# Tuning an antibody Fv against a UPF0033 domain protein

The target, a UPF0033 domain-containing protein from Candidatus Portnoybacteria: MDPEIIKLNLEGEICPYTLITAIKKSEEIEKDLRAGKKILEILVDHPPVVDNFPTEFQSRGYQVEVKKLGPAKWQVIIKK

The starting antibody Fv: VH: QVQLQESGPGLVKPSQTLSLSCTVSGGSIPSELYLDSWIRQYPGKGLEWIGYILGRRIRVYNPSLKSRITISQHTSENQFSLKLNSVTVADTAVYYCARIVFPLGRDDSDEIWGQGTMVTVSS VL: QSVLTQPPSASGSPGQSVTISCTGTSSFDIGYFYVSWYQHHPGKAPKLIISEEGPGESGVPDRFSGSKSGNTASLTVSGLQAEDEAEYYCSSGSDDGNYVFGGGTKLTVL

Here is the predicted structure of the unmutated complex.
Amino acid sequence: MDPEIIKLNLEGEICPYTLITAIKKSEEIEKDLRAGKKILEILVDHPPVVDNFPTEFQSRGYQVEVKKLGPAKWQVIIKK
Amino acid sequence: QVQLQESGPGLVKPSQTLSLSCTVSGGSIPSELYLDSWIRQYPGKGLEWIGYILGRRIRVYNPSLKSRITISQHTSENQFSLKLNSVTVADTAVYYCARIVFPLGRDDSDEIWGQGTMVTVSS
Amino acid sequence: QSVLTQPPSASGSPGQSVTISCTGTSSFDIGYFYVSWYQHHPGKAPKLIISEEGPGESGVPDRFSGSKSGNTASLTVSGLQAEDEAEYYCSSGSDDGNYVFGGGTKLTVL
């Protein structure tokens, strides 16, 4: 079964609000994230997220992928 | 409820390292959604932000102090700490630890501040 | 100095309203950040009274209000009381996740 994709749009938000919001969401769905039932996809346009999200979420045991979608636009994927 | 309490020496000699701890009672470290922070106030002056920890790994320091600061978590003691190297009389201040709350509009939790601890840098 | 400019002092008579400003610079536009206001009585910890444009911690009177327009945030204290005499600080985040306090305003109740 393919995991359910949970999307979170944080365009227009800045640090630390982006990270705080992402942490809160990951905790709400933690059971399903760790079970591989859900993937968290986060859309951001604030450059510090590119380093801060991998640093924090990898320390929590997640795989983290950052895809650049265009100028000042990234998708962060957090999964099992 | 959650309480924060600063601890450390009240007097430090110039060129030494100032070490302070903030003990969290009724809550946990890491706080996850709070900025576990250090702030100071010089006698007769305004507040100055020193730095914070967010989550497990993100540490942000005041650029004017960055080369002298280390902020650490001590999960087993339920504390976070400040080390400020190479102090001078200009570092004489009341030091506060605090859990800063950013307005996410979804949390009824109040911001929590310690009572503050006076640190004098003098020969 | 701080990138947030506040007047060094403000004053008003009991029952009047006082507004304290907090302005960023041309290179530090607070319109993109949450701005908070703190009340600081000597000998006590700072108290968060306004978070962005809404209430700060529990129990802050409704006579404290905040607003922000462009690169200026404002704290208004209406129905001024003797106990409102204190130092007031605005605070803001920044692009790098840094945090900053304004220089502070000493409010005197005449």

The site is largely helical. Pro16, Tyr17, Leu19, Ile20 and Ile23 form a mostly nonpolar patch, with Ile14 and Cys15 in the preceding loop and Lys24 and Glu27 further along. A second helical stretch presents Asn52, Thr55, Glu56, Ser59 and Arg60.

Binder positions carry H: or L: for the heavy or light chain and are numbered sequentially along each; unprefixed residues are the target's. All structures and binding outcomes here come from computation, not measurement. Each design mutates the incumbent, the best design so far.

## CDR-H2 and the nonpolar patch

The H:L54V, H:G55A and H:R56K design is one to drop, predicted to bind far worse than the start. In the incumbent, H:Leu54 rests on Leu19 and Ile20, H:Gly55 grazes Glu56 and Arg60, and H:Arg56 lies against Arg60, despite their like charges, while making a backbone hydrogen bond to Glu56. The mutant has no reliable pose, and the three effects cannot be separated.

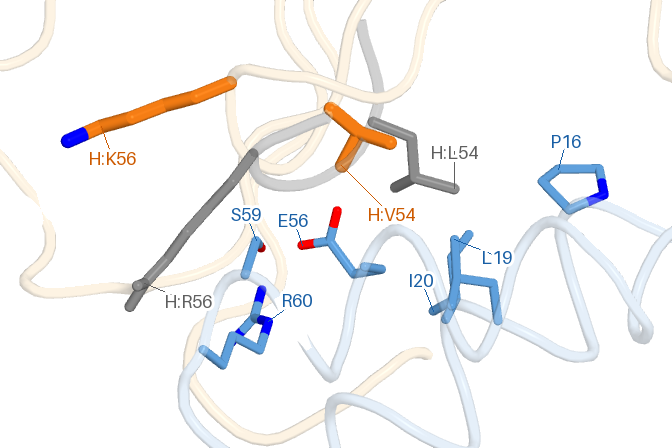
H:L54V and H:R56K laid onto the earlier pose near Leu19, Ile20, Glu56 and Arg60, with old side chains gray, new ones orange and target residues blue. Throughout, dashed lines are the polar contacts of just the one model drawn; some don't hold up in repeat predictions, and the text doesn't count them.

Compared with the incumbent, H:L33W is computed to bind far more weakly. H:Leu33 nestles against Ile20, Ile23 and Lys24, whereas the tryptophan design cannot be placed with confidence. The rigid indole is probably too bulky here.

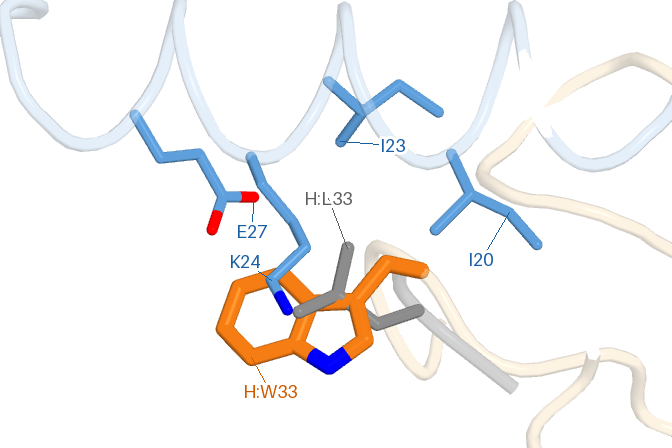
H:L33W beside Ile20, Ile23, Lys24 and Glu27.

For H:Y52L with H:R56K, we'd expect much weaker binding. H:Tyr52 only brushes Pro16, though its ring may support the loop, and lysine keeps arginine's charge without its flat guanidinium group. Again the pose is uncertain. H:R56K is common to two large losses, which makes it a suspect without isolating it.

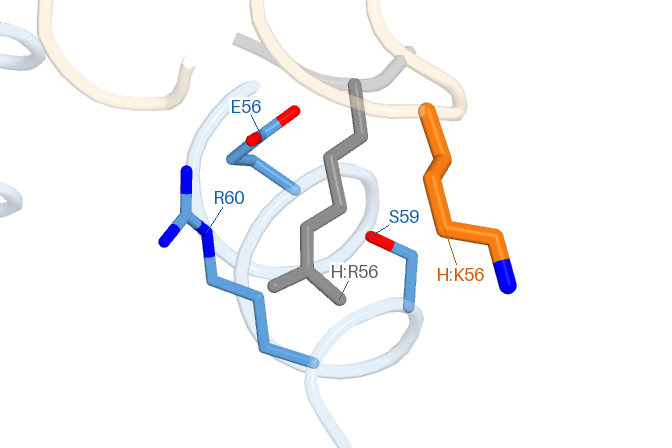
H:R56K laid onto the earlier pose near Glu56, Ser59 and Arg60.

## Around Cys15, Asn52 and Glu56

Swapping in L:G97S should leave predicted binding about the same, so the incumbent stays. Glycine skims Cys15, and serine adds only a glancing contact with Asn52.

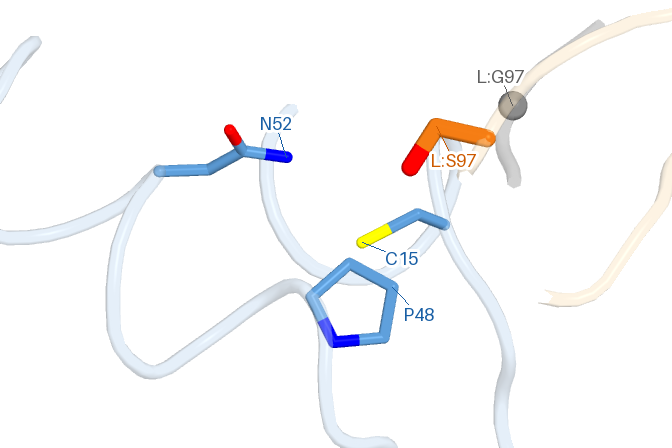
L:G97S near Cys15, Pro48 and Asn52.

Against the incumbent, H:R57T with H:F102M likely wins on predicted binding, and both are carried forward. H:Arg57 lies along Thr55 and Ser59, with a backbone hydrogen bond to Glu56. Threonine gives up Ser59 but keeps the rest, packs against Glu56 and adds another hydrogen bond to it, a natural role for a hydroxyl.

At H:102, flexible methionine keeps phenylalanine's contact with Pro16 and trades Tyr17 for Ile20. Meanwhile H:Leu54 gains Pro16 and H:Ile58 loses Thr55. Either mutation could supply the gain.

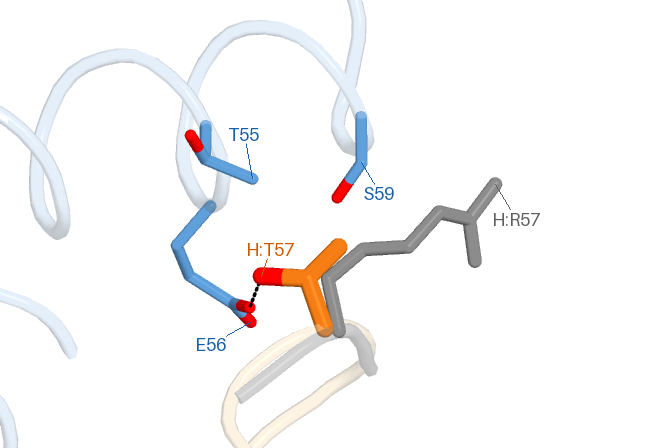
H:R57T beside Thr55, Glu56 and Ser59.

The computed verdict on H:R56E, L:F33I and L:Y34I is much worsened binding. The design removes the aromatic rings that meet Ile14 (L:Phe33) and Tyr17 (L:Tyr34), and no dependable pose emerges. Glutamate at H:56 might complement Arg60, but it could equally repel the target's Glu56.

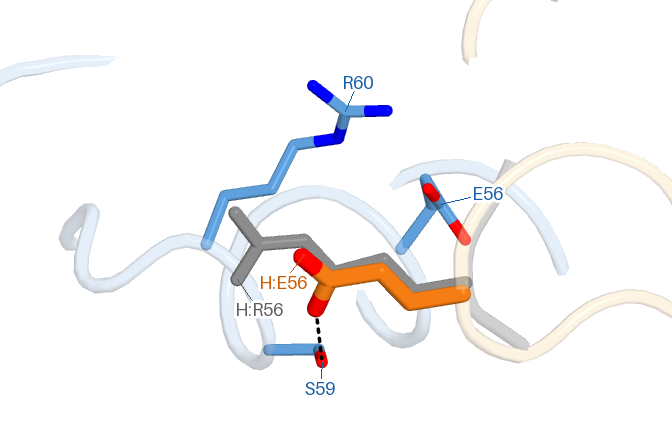
H:R56E near the target's Glu56, Ser59 and Arg60.

## The polar rim

H:E32S brings no predicted gain or loss and is not adopted. H:Glu32 presses against the like-charged Glu27, while serine hydrogen-bonds to Glu27 and Arg60. The chemistry looks more comfortable, so the contacts do not explain the tie.

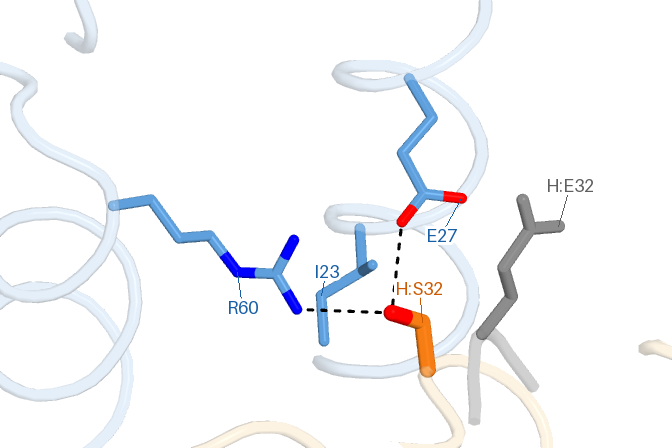
H:E32S among Ile23, Glu27 and Arg60.

Set beside the incumbent, H:T57S is predicted to bind worse. Serine retains both hydrogen bonds to Glu56 but loses threonine's packing against Thr55 and Glu56, although H:Ile58 regains Thr55. Threonine's methyl group therefore seems to matter.

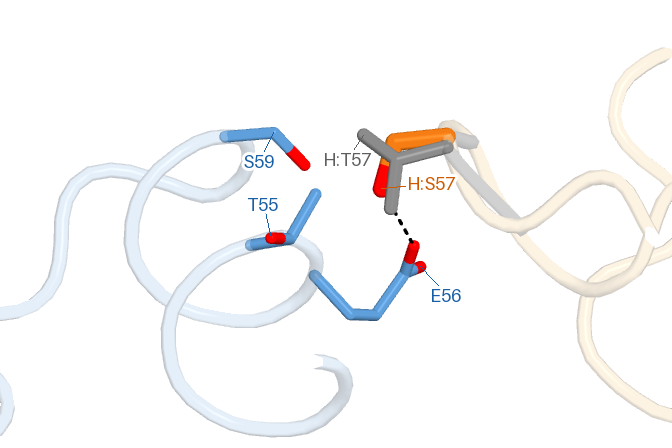
H:T57S beside Thr55, Glu56 and Ser59.

## The Leu19 surface and the Ile14 edge

For H:I58F, we'd expect far stronger binding, and it becomes the incumbent. Isoleucine contacts Leu19 and Asn52; phenylalanine keeps both and reaches Cys15, while H:Leu54 lets go of Pro16. The broad ring probably fills space that isoleucine leaves open.

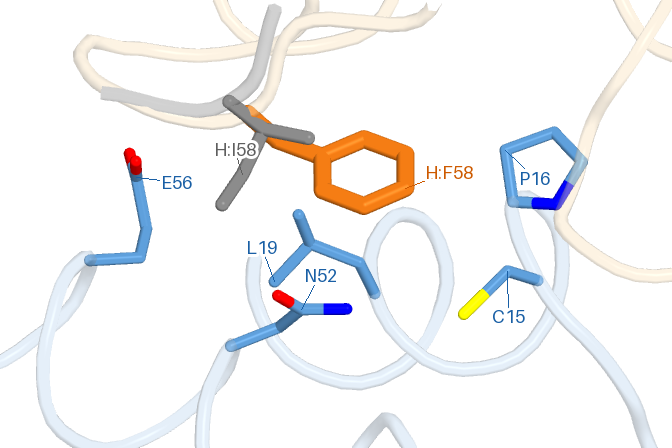
H:I58F among Cys15, Pro16, Leu19, Asn52 and Glu56.

Introducing H:L35F and H:F58I leaves a far weaker predicted binder. The design enlarges the leucine resting on Pro16 and removes the ring spanning Cys15, Leu19 and Asn52, and its placement is unreliable. Undoing the previous gain may account for much of this, so the cost of H:L35F itself is unknown.

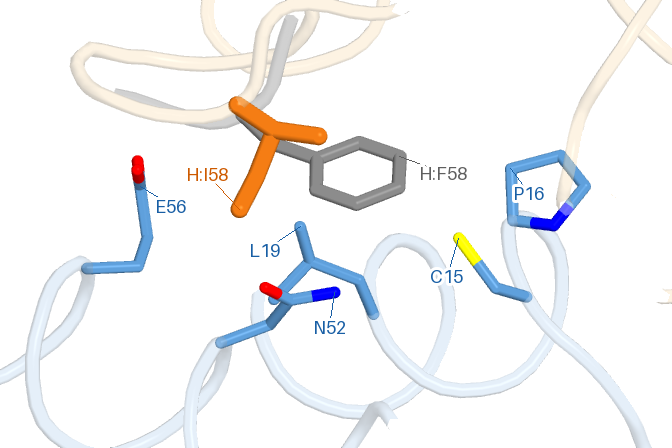
H:F58I among Cys15, Pro16, Leu19, Asn52 and Glu56.

L:F33R likely ties with the incumbent in the model and is left out. Phenylalanine leans on Ile14, whereas arginine finds no lasting partner and L:Asp95 meets Ile14 instead. This ring looks dispensable.

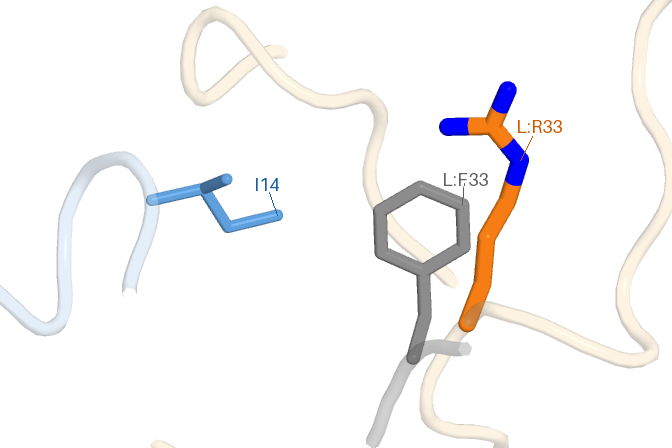
L:F33R near Ile14.

The modelled verdict on H:L54T, L:F33L and L:Y34L is sharply worsened binding. Smaller, polar threonine merely grazes Leu19 and Ile20, where leucine packs, along with Pro16 and Glu56. The light-chain leucines lose hold of Ile14 and Tyr17, H:Thr57 stops packing against Glu56, and H:Phe58 picks up Pro16. Since L:Phe33 is replaceable by arginine, the loss of H:Leu54 or L:Tyr34 is the likelier cause.

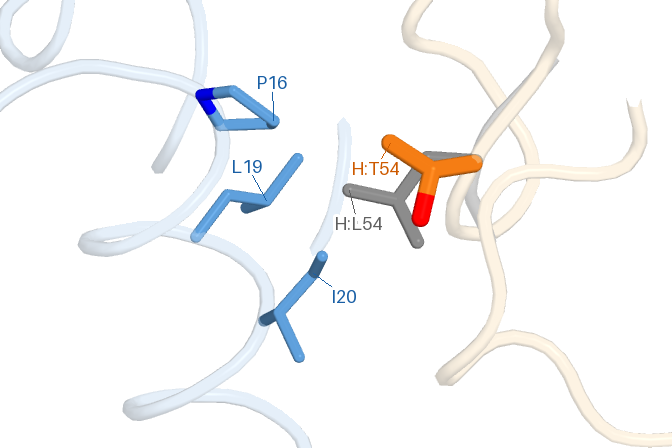
H:L54T beside Pro16, Leu19 and Ile20.

## CDR-H3 and its surroundings

The H:E32S, H:L104I and H:G105F design is a keeper, predicted to bind better, and all three mutations go forward. Serine gives up a salt bridge to Arg60 but touches Ile23 and replaces repulsion from Glu27 with a hydrogen bond. H:Ile104 meets Tyr17 as leucine did. Where glycine hardly reaches Ile20, H:Phe105 covers Tyr17, Ile20 and Lys24.

H:Asp108 also gains a salt bridge to Lys24, while H:Leu33 withdraws from Ile23 and Lys24. With H:E32S neutral earlier, the new ring is the most plausible contributor, though it is never tested alone.

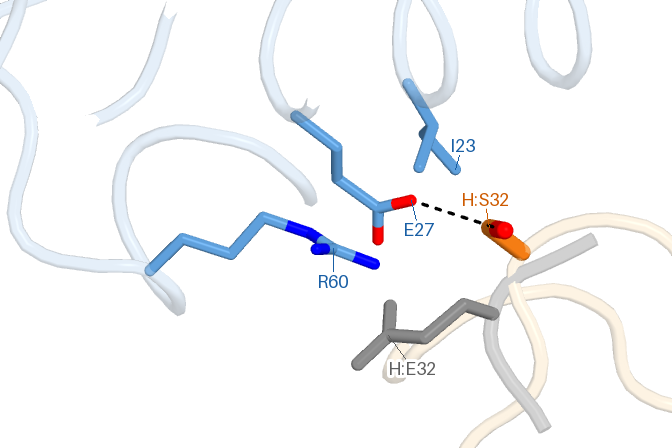
H:E32S among Ile23, Glu27 and Arg60.

Weighed against the new incumbent, H:P103D with L:F33R is computed to bind worse. Neither proline nor aspartate at H:103 holds a steady contact, and arginine loses only phenylalanine's faint touch on Ile14. The earlier tie for L:F33R points toward the proline substitution.

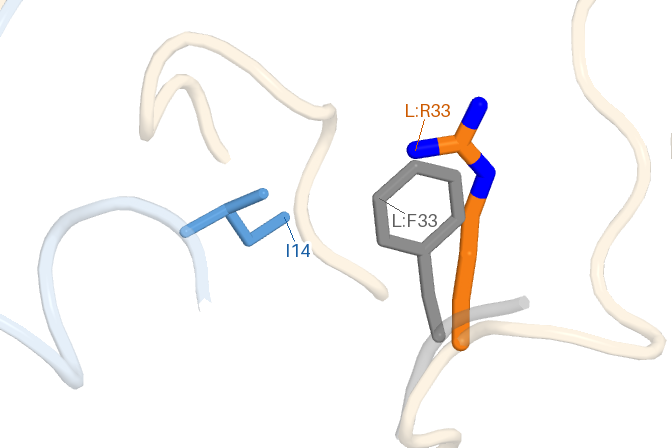
L:F33R near Ile14.

For H:S32D with H:F58M, we'd expect weaker binding. Aspartate keeps Ile23 and restores the Arg60 salt bridge, but puts negative charge back against Glu27. Methionine retains Cys15 and Leu19 and trades Asn52 for Pro16. H:Phe105 also loses Tyr17, while H:Leu33 regains Lys24. Given the earlier results at both positions, losing the H:58 ring is the more likely cost.

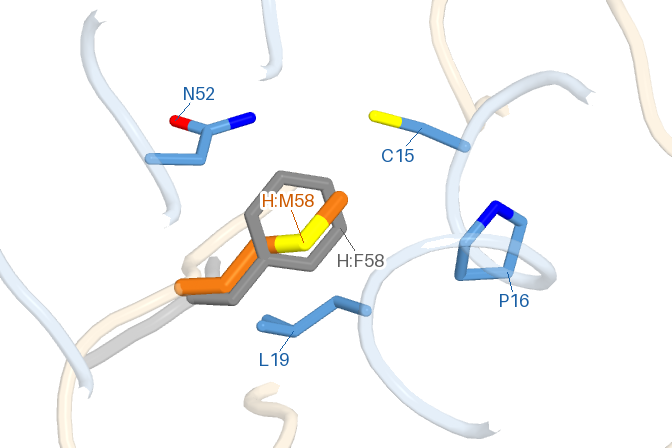
H:F58M among Cys15, Pro16, Leu19 and Asn52.

Swapping in H:S109T, L:S94L and L:D95S leaves predicted binding essentially level, and the incumbent stands. None of the old residues has a stable contact. H:Thr109 adds none, L:Leu94 brushes Ile14, and L:Ser95 brushes Ile14 and His46. The salt bridge from H:Asp108 to Lys24 disappears, suggesting that it is not essential.

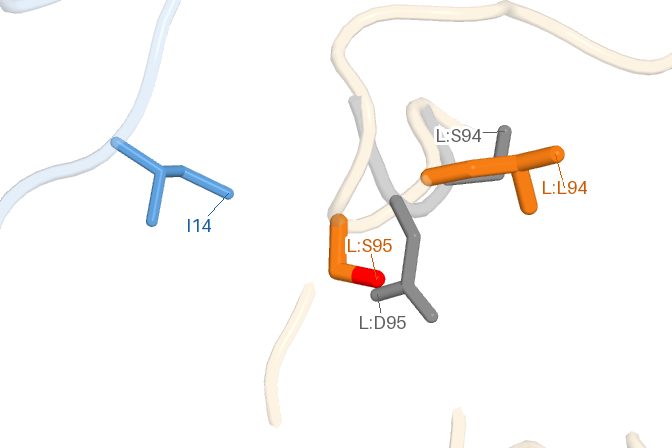
L:D95S and L:S94L near Ile14.

Against the incumbent, H:P103D alone likely loses on predicted binding. Neither residue engages the target steadily, so contacts offer no explanation. Proline may hold CDR-H3 in a shape that presents its hydrophobic neighbours, or the added charge may be unwelcome.

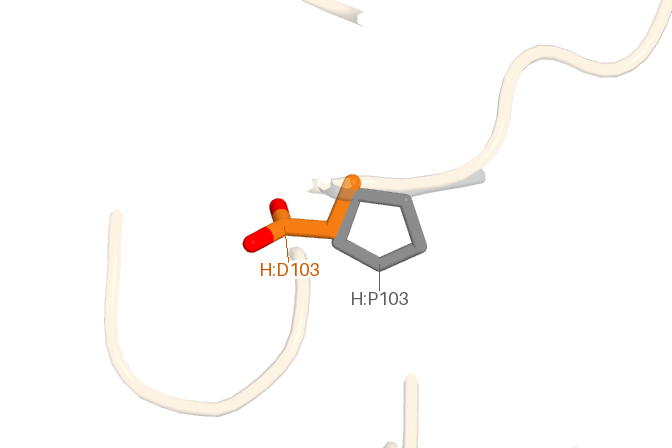
H:P103D, with no target residue close enough to be drawn.

## The resulting interface

The best design overall carries H:E32S, H:R57T, H:I58F, H:F102M, H:L104I and H:G105F, with the light chain unchanged. It is predicted to bind far better than the start, through a confidently modelled interface.

Its sequence: VH: QVQLQESGPGLVKPSQTLSLSCTVSGGSIPSSLYLDSWIRQYPGKGLEWIGYILGRTFRVYNPSLKSRITISQHTSENQFSLKLNSVTVADTAVYYCARIVMPIFRDDSDEIWGQGTMVTVSS VL: QSVLTQPPSASGSPGQSVTISCTGTSSFDIGYFYVSWYQHHPGKAPKLIISEEGPGESGVPDRFSGSKSGNTASLTVSGLQAEDEAEYYCSSGSDDGNYVFGGGTKLTVL

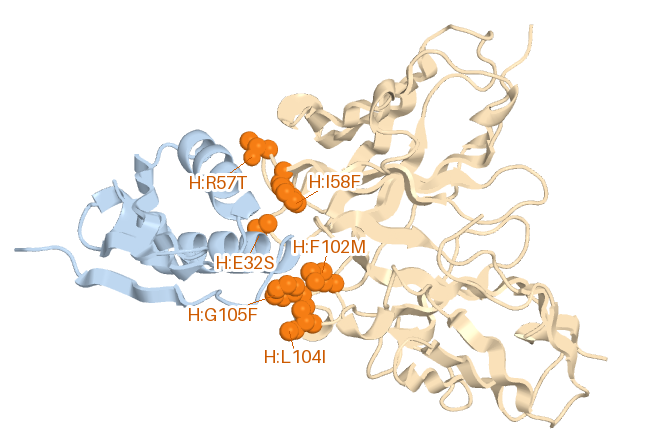
The whole final complex, with the target pale blue, the binder pale orange and side chains that differ from the start as orange spheres.

## What this target wants

The predictions favor heavy-chain hydrophobic coverage of the surface from Cys15 to Ile20. The clearest preference is for an aromatic ring at H:58, against Cys15, Leu19 and Asn52. The favored design also has leucines at H:35 and H:54, and H:Met102, H:Ile104 and H:Phe105 together covering Pro16, Tyr17 and Ile20, though their individual contributions remain unresolved.

On the polar side, the predictions favor threonine over serine at H:57, where it both packs and hydrogen-bonds to Glu56. Serine at H:32 suits Glu27 but shows no advantage alone. H:Arg56 and L:Tyr34 are prudent to keep, as is H:Leu54: every design replacing one of them fares far worse, albeit always with other mutations.

The changes to avoid are tryptophan at H:33, aspartate in place of H:Pro103, and a return to isoleucine at H:58. The light-chain changes tried near Ile14 and Cys15, at L:33, L:94, L:95 and L:97, offer no predicted gain.